# Side-chain swaps in a minibinder against a Negativicutes phosphoesterase

Target, a phosphoesterase from Negativicutes (possibly one domain of it): MRIGIVSDSHGDTRIFEKMLAVHGAADAELWLHAGDFAPDADDLEALSEKRVIRVLGNCDLFVDGVYDETMVEVAGHRIFLTHGHLFNVRFDTAMLREAAREAGADIAVYGHTHVALEEHGEVTVLNPGSIARPRDEQRGSFMLVDLNAGESPQVNLIRI

Starting minibinder, 63 residues: QMRYTNYQPLKGNKMYSEEEKQKVIDKAKKKWGEDAEVTVWQENINGKLWLVVEIVAARFKKQ

The two are predicted to dock like this:
Amino acid sequence: MRIGIVSDSHGDTRIFEKMLAVHGAADAELWLHAGDFAPDADDLEALSEKRVIRVLGNCDLFVDGVYDETMVEVAGHRIFLTHGHLFNVRFDTAMLREAAREAGADIAVYGHTHVALEEHGEVTVLNPGSIARPRDEQRGSFMLVDLNAGESPQVNLIRI
Amino acid sequence: QMRYTNYQPLKGNKMYSEEEKQKVIDKAKKKWGEDAEVTVWQENINGKLWLVVEIVAARFKKQ
């Protein structure tokens, strides 16, 4: 099963059109949006015609039914999803890894830093970077992730 | 078929009534389709309570 992971879109809905035009992006059956801004997930749902699971970022106002953290279980993997601003992720990923491990997740997804990250381990930690406002390269980024039960996630970081 | 399970954090230790769980089911069916199979329960994971929503629906692929 393929999923898409995107974050920190900051109201730029045109960038989702570019993202979805990338080869293989239309095969994602589910999208995760790691916040900033949570309402951008509505535009992504409309454009992709797929479900988007989202969380509040540090720049988000309260949205009913949207939380600072959530978990998604799909294709034999449990994914802990948060923006990361409550877990000191600008310093390191240790608090996030522990929270994910205690929740029984094997994958943790975050955003906030605008810097892509892929760290495999007992909990695989993923940051897709910012699709709209990258801080690590000039081009925005997102991830396509192939999930198979009992296997490590296969991650493809894509710059656009 | 696609099986998807979402865990939502609960405020404090709120226990959902059967009526509240049915509202969650109805909302999920509006989003995923009326023929979707939706199950709702609550689960404690290391002292934290979660509302769990499991959905089994037909997969859609664009042309």
């Amino acid at each position: 099963m393929r999923i898409g992971i995107v974050s920190d879109s900051h109201g730029d809905t045109r960038i989702f059109e570019k993202m979805l035009a990338v080869h293989g992006a239309a095969d994602a059956e589910l999208w995760l949006h790691a916040g900033d801004f949570a309402p951008d997930a509505d535009d992504l749902e409309a454009l992709s015609e797929k479900r988007v699971i989202r969380v509040l970022g540090n720049c988000d106002l309260f949205v009913d039914g949207v939380y600072d953290e959530t978990m998604v279980e799909v294709a034999g993997h449990r994914i802990f999803l948060t923006h990361g601003h409550l877990f000191n992720v600008r310093f390191d990923t240790a608090m996030l890894r522990e929270a994910a491990r205690e929740a029984g997740a094997d994958i943790a997804v975050y955003g906030h830093t605008h810097v892509a990250l892929e760290e495999h381990g007992e909990v695989t930690v993923l940051n897709p970077g910012s699709i709209a406002r990258p801080r690590d390269e000039q081009r925005g980024s997102f991830m396509l992730v192939d999930l198979n039960a009992g296997e490590s996630p296969q991650v493809n970081l894509i710059r656009i | 078929q696609m099986r998807y399970t979402n865990y939502q954090p609960l405020k404090g230790n709120k226990m959902y009534s059967e009526e509240e769980k049915q509202k969650v089911i109805d909302k999920a069916k509006k989003k995923w389709g009326e023929d979707a199979e939706v199950t709702v329960w609550q689960e404690n994971i290391n002292g934290k309570l979660w509302l769990v929503v499991e959905i089994v629906a037909a997969r859609f692929k664009k042309q």

The site centered on the target strand from T70 to V74. Around it the target offered nonpolar side chains (M1, L30, I53, A103), acids (E29, E45, E69) and bases (R51, R78). The binder's first strand paired with that target strand through backbone hydrogen bonds, while its helix, other strands and loops reached the surrounding surface.

All structures here were computed rather than measured, so every effect on binding should be read as a prediction. Below, target residues are always marked as such, and all others belong to the binder. Each round was compared with the parent sequence, meaning the best design up to that point.

Round 1. I45F/R59T was disfavored by the calculation. I45, on the second strand, had rested against target A103, and phenylalanine kept that contact while also reaching target M71. In a loop, threonine gave up the salt bridge from R59 to target E29. Y7 shifted its packing from target R78 to target E73. The lost charge pair may have outweighed the added nonpolar contact, although neither swap was tested alone.

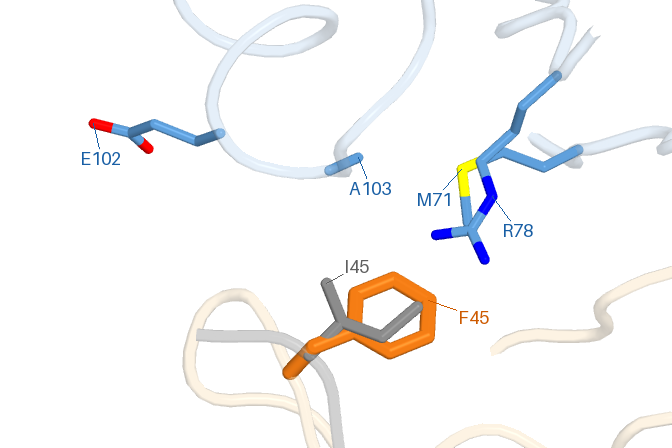
The I45F swap, with the old side chain in gray, the new one in orange, and target M71, R78, E102 and A103 in blue. The close-ups each come from a single predicted structure, whose polar contacts are dashed; the text counts only contacts that most of the models share.

Round 2. Y7L/K31R was expected to be a weaker binder. Y7, on the first strand, had hydrogen-bonded to target E73 and R78, which a leucine side chain cannot do. K31, on the helix, had formed a salt bridge with target E45, and arginine preserved the positive charge. The variant could not be placed reliably on the target, so its contacts offered no explanation.

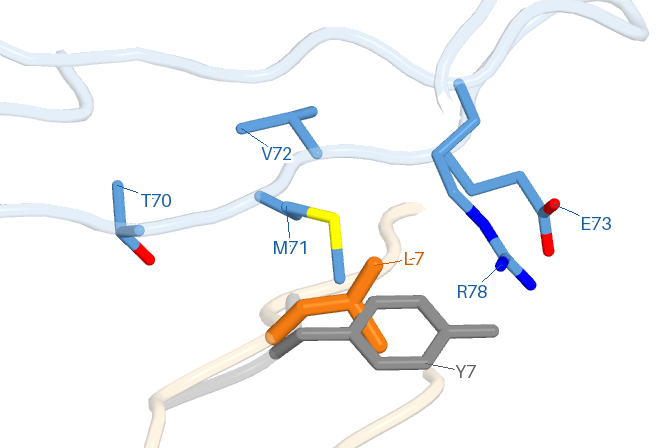
Y7L, with the variant laid onto the parent's pose, beside target T70, M71, V72, E73 and R78.

Round 3. N6I was strongly favored by the calculation and became the parent sequence. On the first strand, asparagine had hydrogen-bonded to target T70 and the backbone of target M71. Isoleucine traded those bonds for packing against target I53. Y7 also settled against target E73, and W32 gained a backbone hydrogen bond with target R51. Isoleucine suits strands and is easier to bury than an amide, which probably explains why giving up hydrogen bonds paid off.

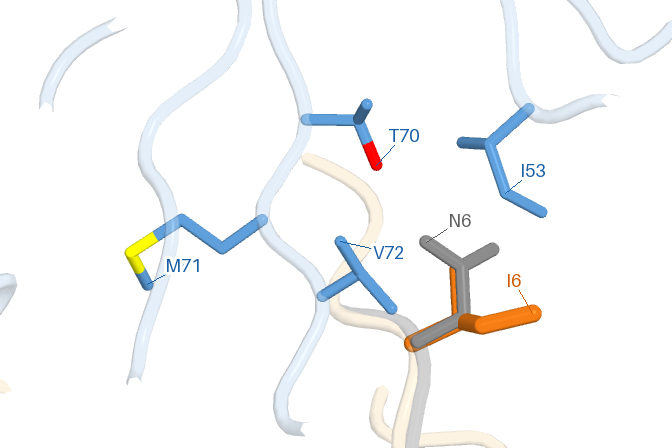
N6I among target I53, T70, M71 and V72.

Round 4. P9W/W50F was computed to be unfavorable. P9 had lain against target Y67 and E69. Tryptophan kept only the latter packing contact but, having the backbone NH that proline lacks, paired with the backbone of target D68 and E69. On the third strand, the smaller F50 held target M71 and lost target E69. Y7 also lost hydrogen bonds to target T70 and E73, suggesting that the new pairing came at the expense of the existing one.

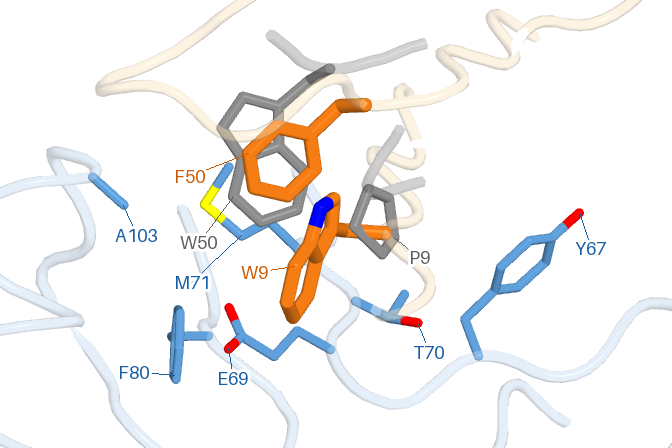
P9W and W50F with target Y67, E69, T70, M71, F80 and A103.

Round 5. K31W/K62S was expected to be a stronger binder, and both swaps were carried forward. In this parent, K31 only grazed target E45 and V52. Tryptophan spread across target E45, R51, V52 and I53, with a hydrogen bond to the glutamate and a backbone hydrogen bond with the arginine. M2 and Y4 also gained packing on target V74. Loop position 62 went from no lasting contact to brushing target A26 and D27, so the broad indole ring was the likelier contributor, though it was not isolated.

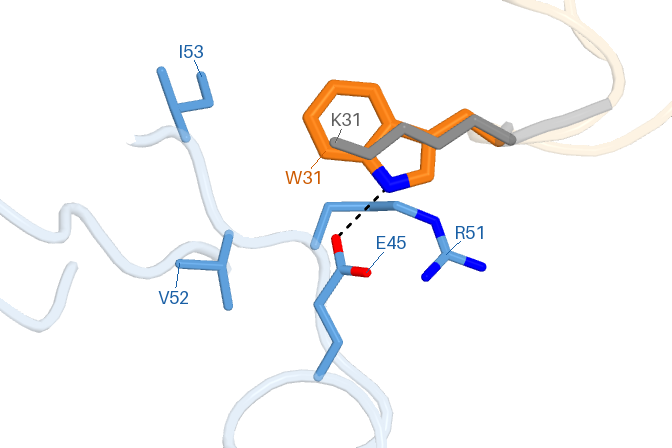
K31W beside target E45, R51, V52 and I53.

Round 6. The calculation disfavored Q8V/N46Y. Valine lay against target Y67 just as the first-strand glutamine had. In a loop, tyrosine packed against target E102, which N46 had scarcely reached. These contacts did not explain the result.

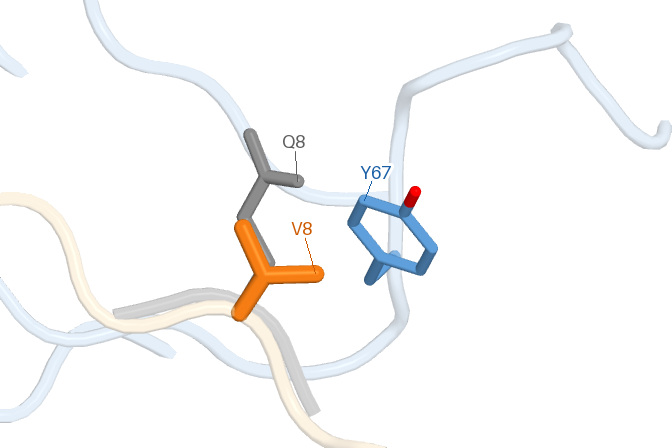
Q8V next to target Y67.

Round 7. K48A was computed to be strongly unfavorable. K48, on the third strand, had formed a salt bridge with target E69, whereas the short, neutral alanine made no persistent contact. With no other contact changed, the lost reach and charge were the probable cause.

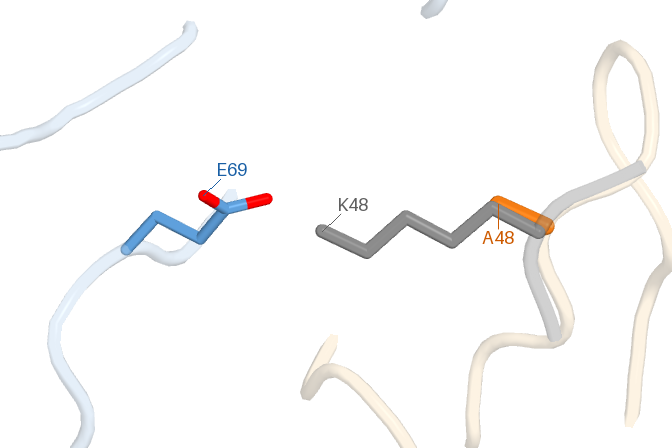
K48A near target E69.

Round 8. T5Y/K48Y was computed to be roughly neutral, and the parent sequence stayed. Y5 kept the backbone pairing with target E73 and added packing against it, while I6 gained contact with target V72. Y48 lost the salt bridge to target E69, and W50 lost its packing there too. Given round 7, gains along the first strand may have offset a cost at position 48.

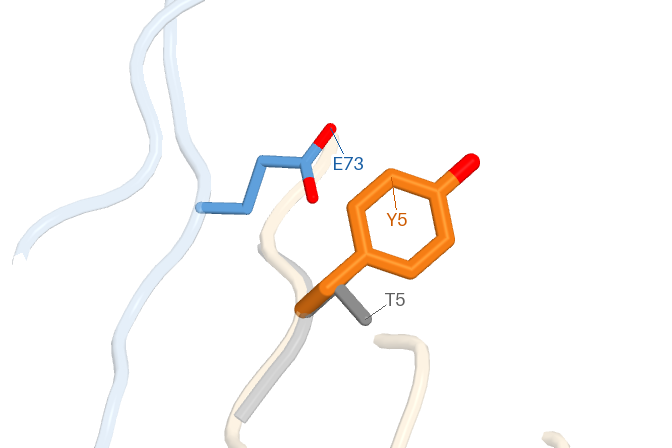
T5Y alongside target E73.

Round 9. S62L was expected to be a weaker binder. Serine had only skimmed target A26 and D27, and leucine packed against target E49 instead. Meanwhile M2 left target V74, and W31 lost its hydrogen bond to target E45. A nonpolar group against an acid probably offered too little to repay those losses.

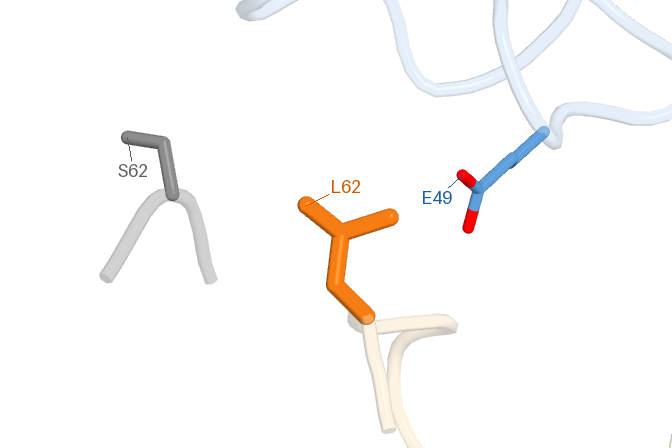
S62L near target E49, with the old binder laid onto the new pose.

Round 10. I45M/W50Q was strongly disfavored by the calculation. I45 had covered target A103, and W50 had lain across target E69 and M71. No trustworthy arrangement emerged for the variant. Replacing a branched side chain and a large ring with flexible ones, one of them polar, plausibly undermined this patch.

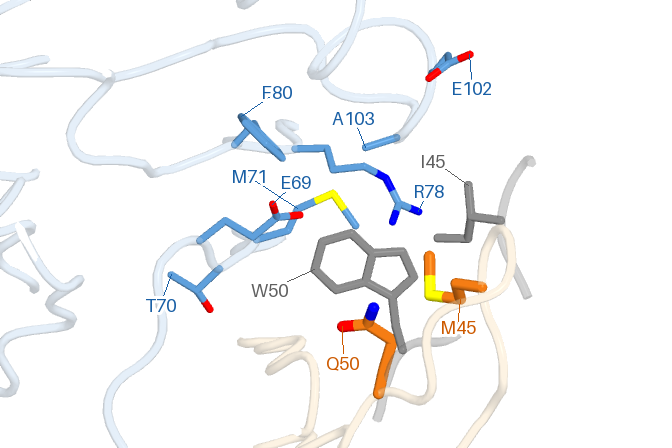
I45M and W50Q with target E69, T70, M71, R78, F80, E102 and A103.

Round 11. T5I/W50Y was expected to be a much weaker binder. I5 preserved the backbone pairing with target E73 and added side-chain packing. Y50, like F50 earlier, reached target M71 but not target E69. The contact of M2 with target V74 and the hydrogen bond from W31 to target E45 also disappeared. The smaller ring may have been costly, but its share could not be separated from that of T5I.

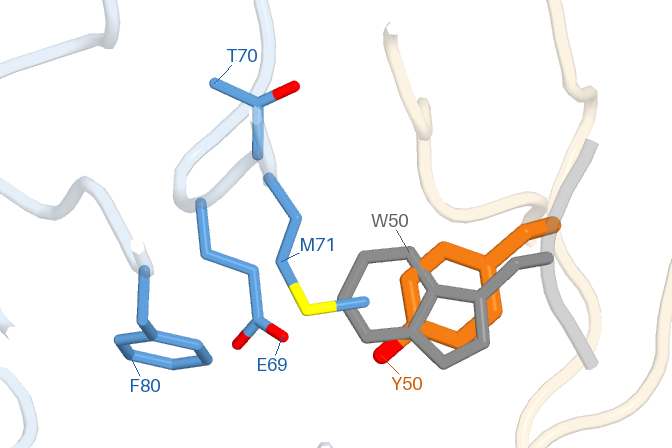
W50Y beside target E69, T70, M71 and F80.

Round 12. Y7L/K27G was computed to be highly unfavorable. Leucine kept the backbone bonds to target T70 and M71 but lost tyrosine's hydrogen bonds to target E73 and R78. M2, W31 and W50 also gave up contacts. Position 27 stayed clear of the target before and after, yet glycine tends to destabilize helices and may have loosened the one carrying W31.

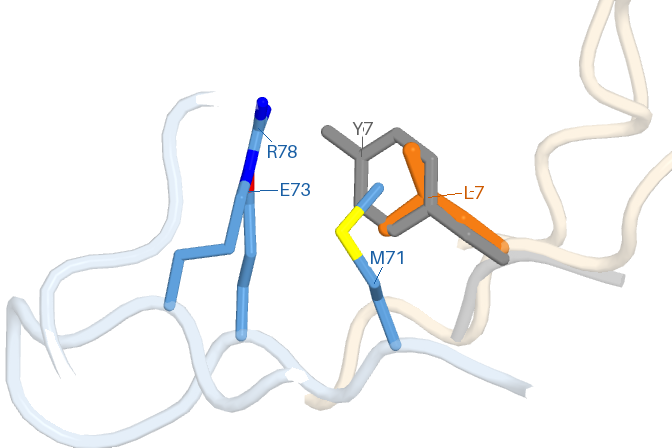
Y7L with target M71, E73 and R78.

Round 13. The calculation strongly disfavored K27Q/R59P. Position 27 again made no lasting contact, while proline removed the salt bridge to target E29. F60 picked up target E49, but M2 lost target V74 and Y4 lost target M1. Both the missing charge and proline's restricted backbone could have mattered, and a cost from K27Q could not be excluded.

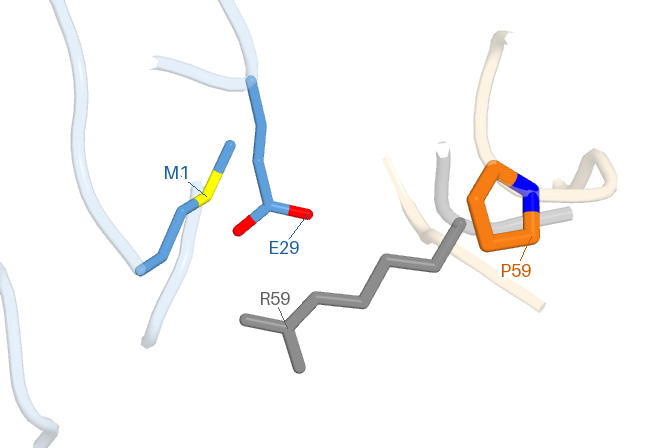
R59P near target M1 and E29.

Round 14. R3H/Y4V was favored by the calculation and became the parent sequence. On the first strand, histidine touched target E73 and V74 as lightly as arginine had. Y4 had packed against target M1, L30 and V74, whereas valine merely brushed target L30, I53 and V72 through V74. M2 moved from target V74 to target E29. The contacts did not account for the gain, though valine's preference for strands may have helped.

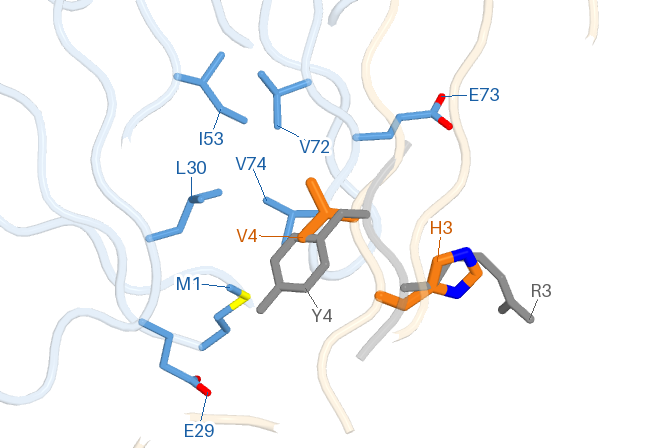
Y4V and R3H with target M1, E29, L30, I53, V72, E73 and V74.

Round 15. T5I/Y7L was expected to be a weaker binder. Both positions retained their backbone hydrogen bonds, and I5 added packing on target E73. L7 still lay against target M71 and E73, but lost the hydrogen bond to that glutamate and its hold on target R78. This again suggested that nonpolar bulk could not replace tyrosine's reach and hydroxyl, although T5I may have contributed.

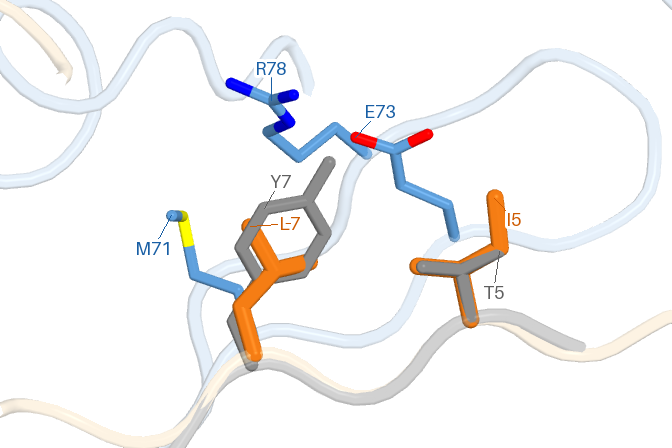
Y7L and T5I beside target M71, E73 and R78.

Round 16. K48S was computed to be unfavorable. The salt bridge to target E69 vanished, and serine found no stable partner. As with alanine, a short, uncharged side chain seemed unable to stand in for lysine.

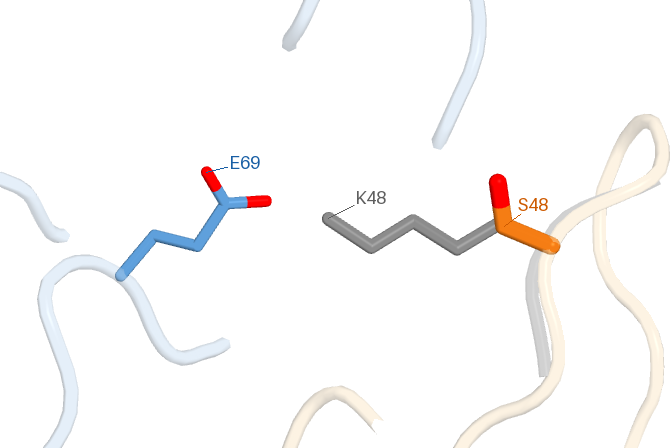
K48S near target E69.

Round 17. V4Y/R59N was strongly disfavored by the calculation. Tyrosine turned valine's glancing contacts back into packing on target M1, L30 and V74. Asparagine lost both the packing and the salt bridge that R59 had made with target E29. That loss and the partial reversal of round 14 may each have played a part.

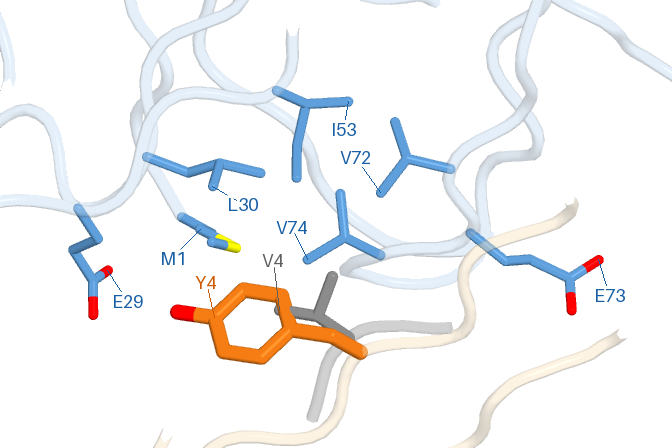
V4Y among target M1, E29, L30, I53, V72, E73 and V74.

The best design was the one from round 14, carrying R3H/Y4V/N6I/K31W/K62S. It was expected to be a much stronger binder than the start, and its interface was modeled with confidence.

Final sequence: QMHVTIYQPLKGNKMYSEEEKQKVIDKAKKWWGEDAEVTVWQENINGKLWLVVEIVAARFKSQ

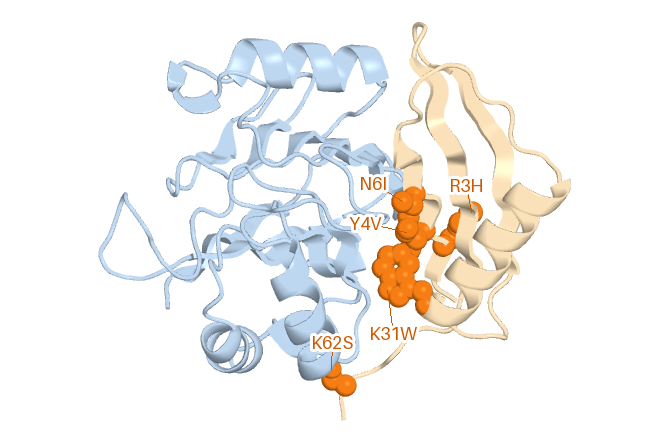
The whole final complex, with the target in pale blue, the binder in pale orange, and side chains that differ from the start as orange spheres.

Against this target, the predictions favored a binder strand paired through positions 5 and 7 with the backbone of target E73 and M71. The clearest side-chain preferences, each isolated by a single swap, were a branched nonpolar residue at position 6 against target I53 and lysine at 48 opposite target E69. Paired swaps pointed to tyrosine at 7 for target E73 and R78, tryptophan at 31 over target E45 and R51, tryptophan at 50 across target E69 and M71, and arginine at 59 for target E29. Histidine at 3 and valine at 4 were favored together.

The predictions argued against short, neutral residues at 48 and leucine at 62. Less directly, they also argued against removing the charge at 59, shrinking the ring at 50, or placing leucine at 7. Added packing alone was a poor guide, since several variants gained contacts and were still disfavored.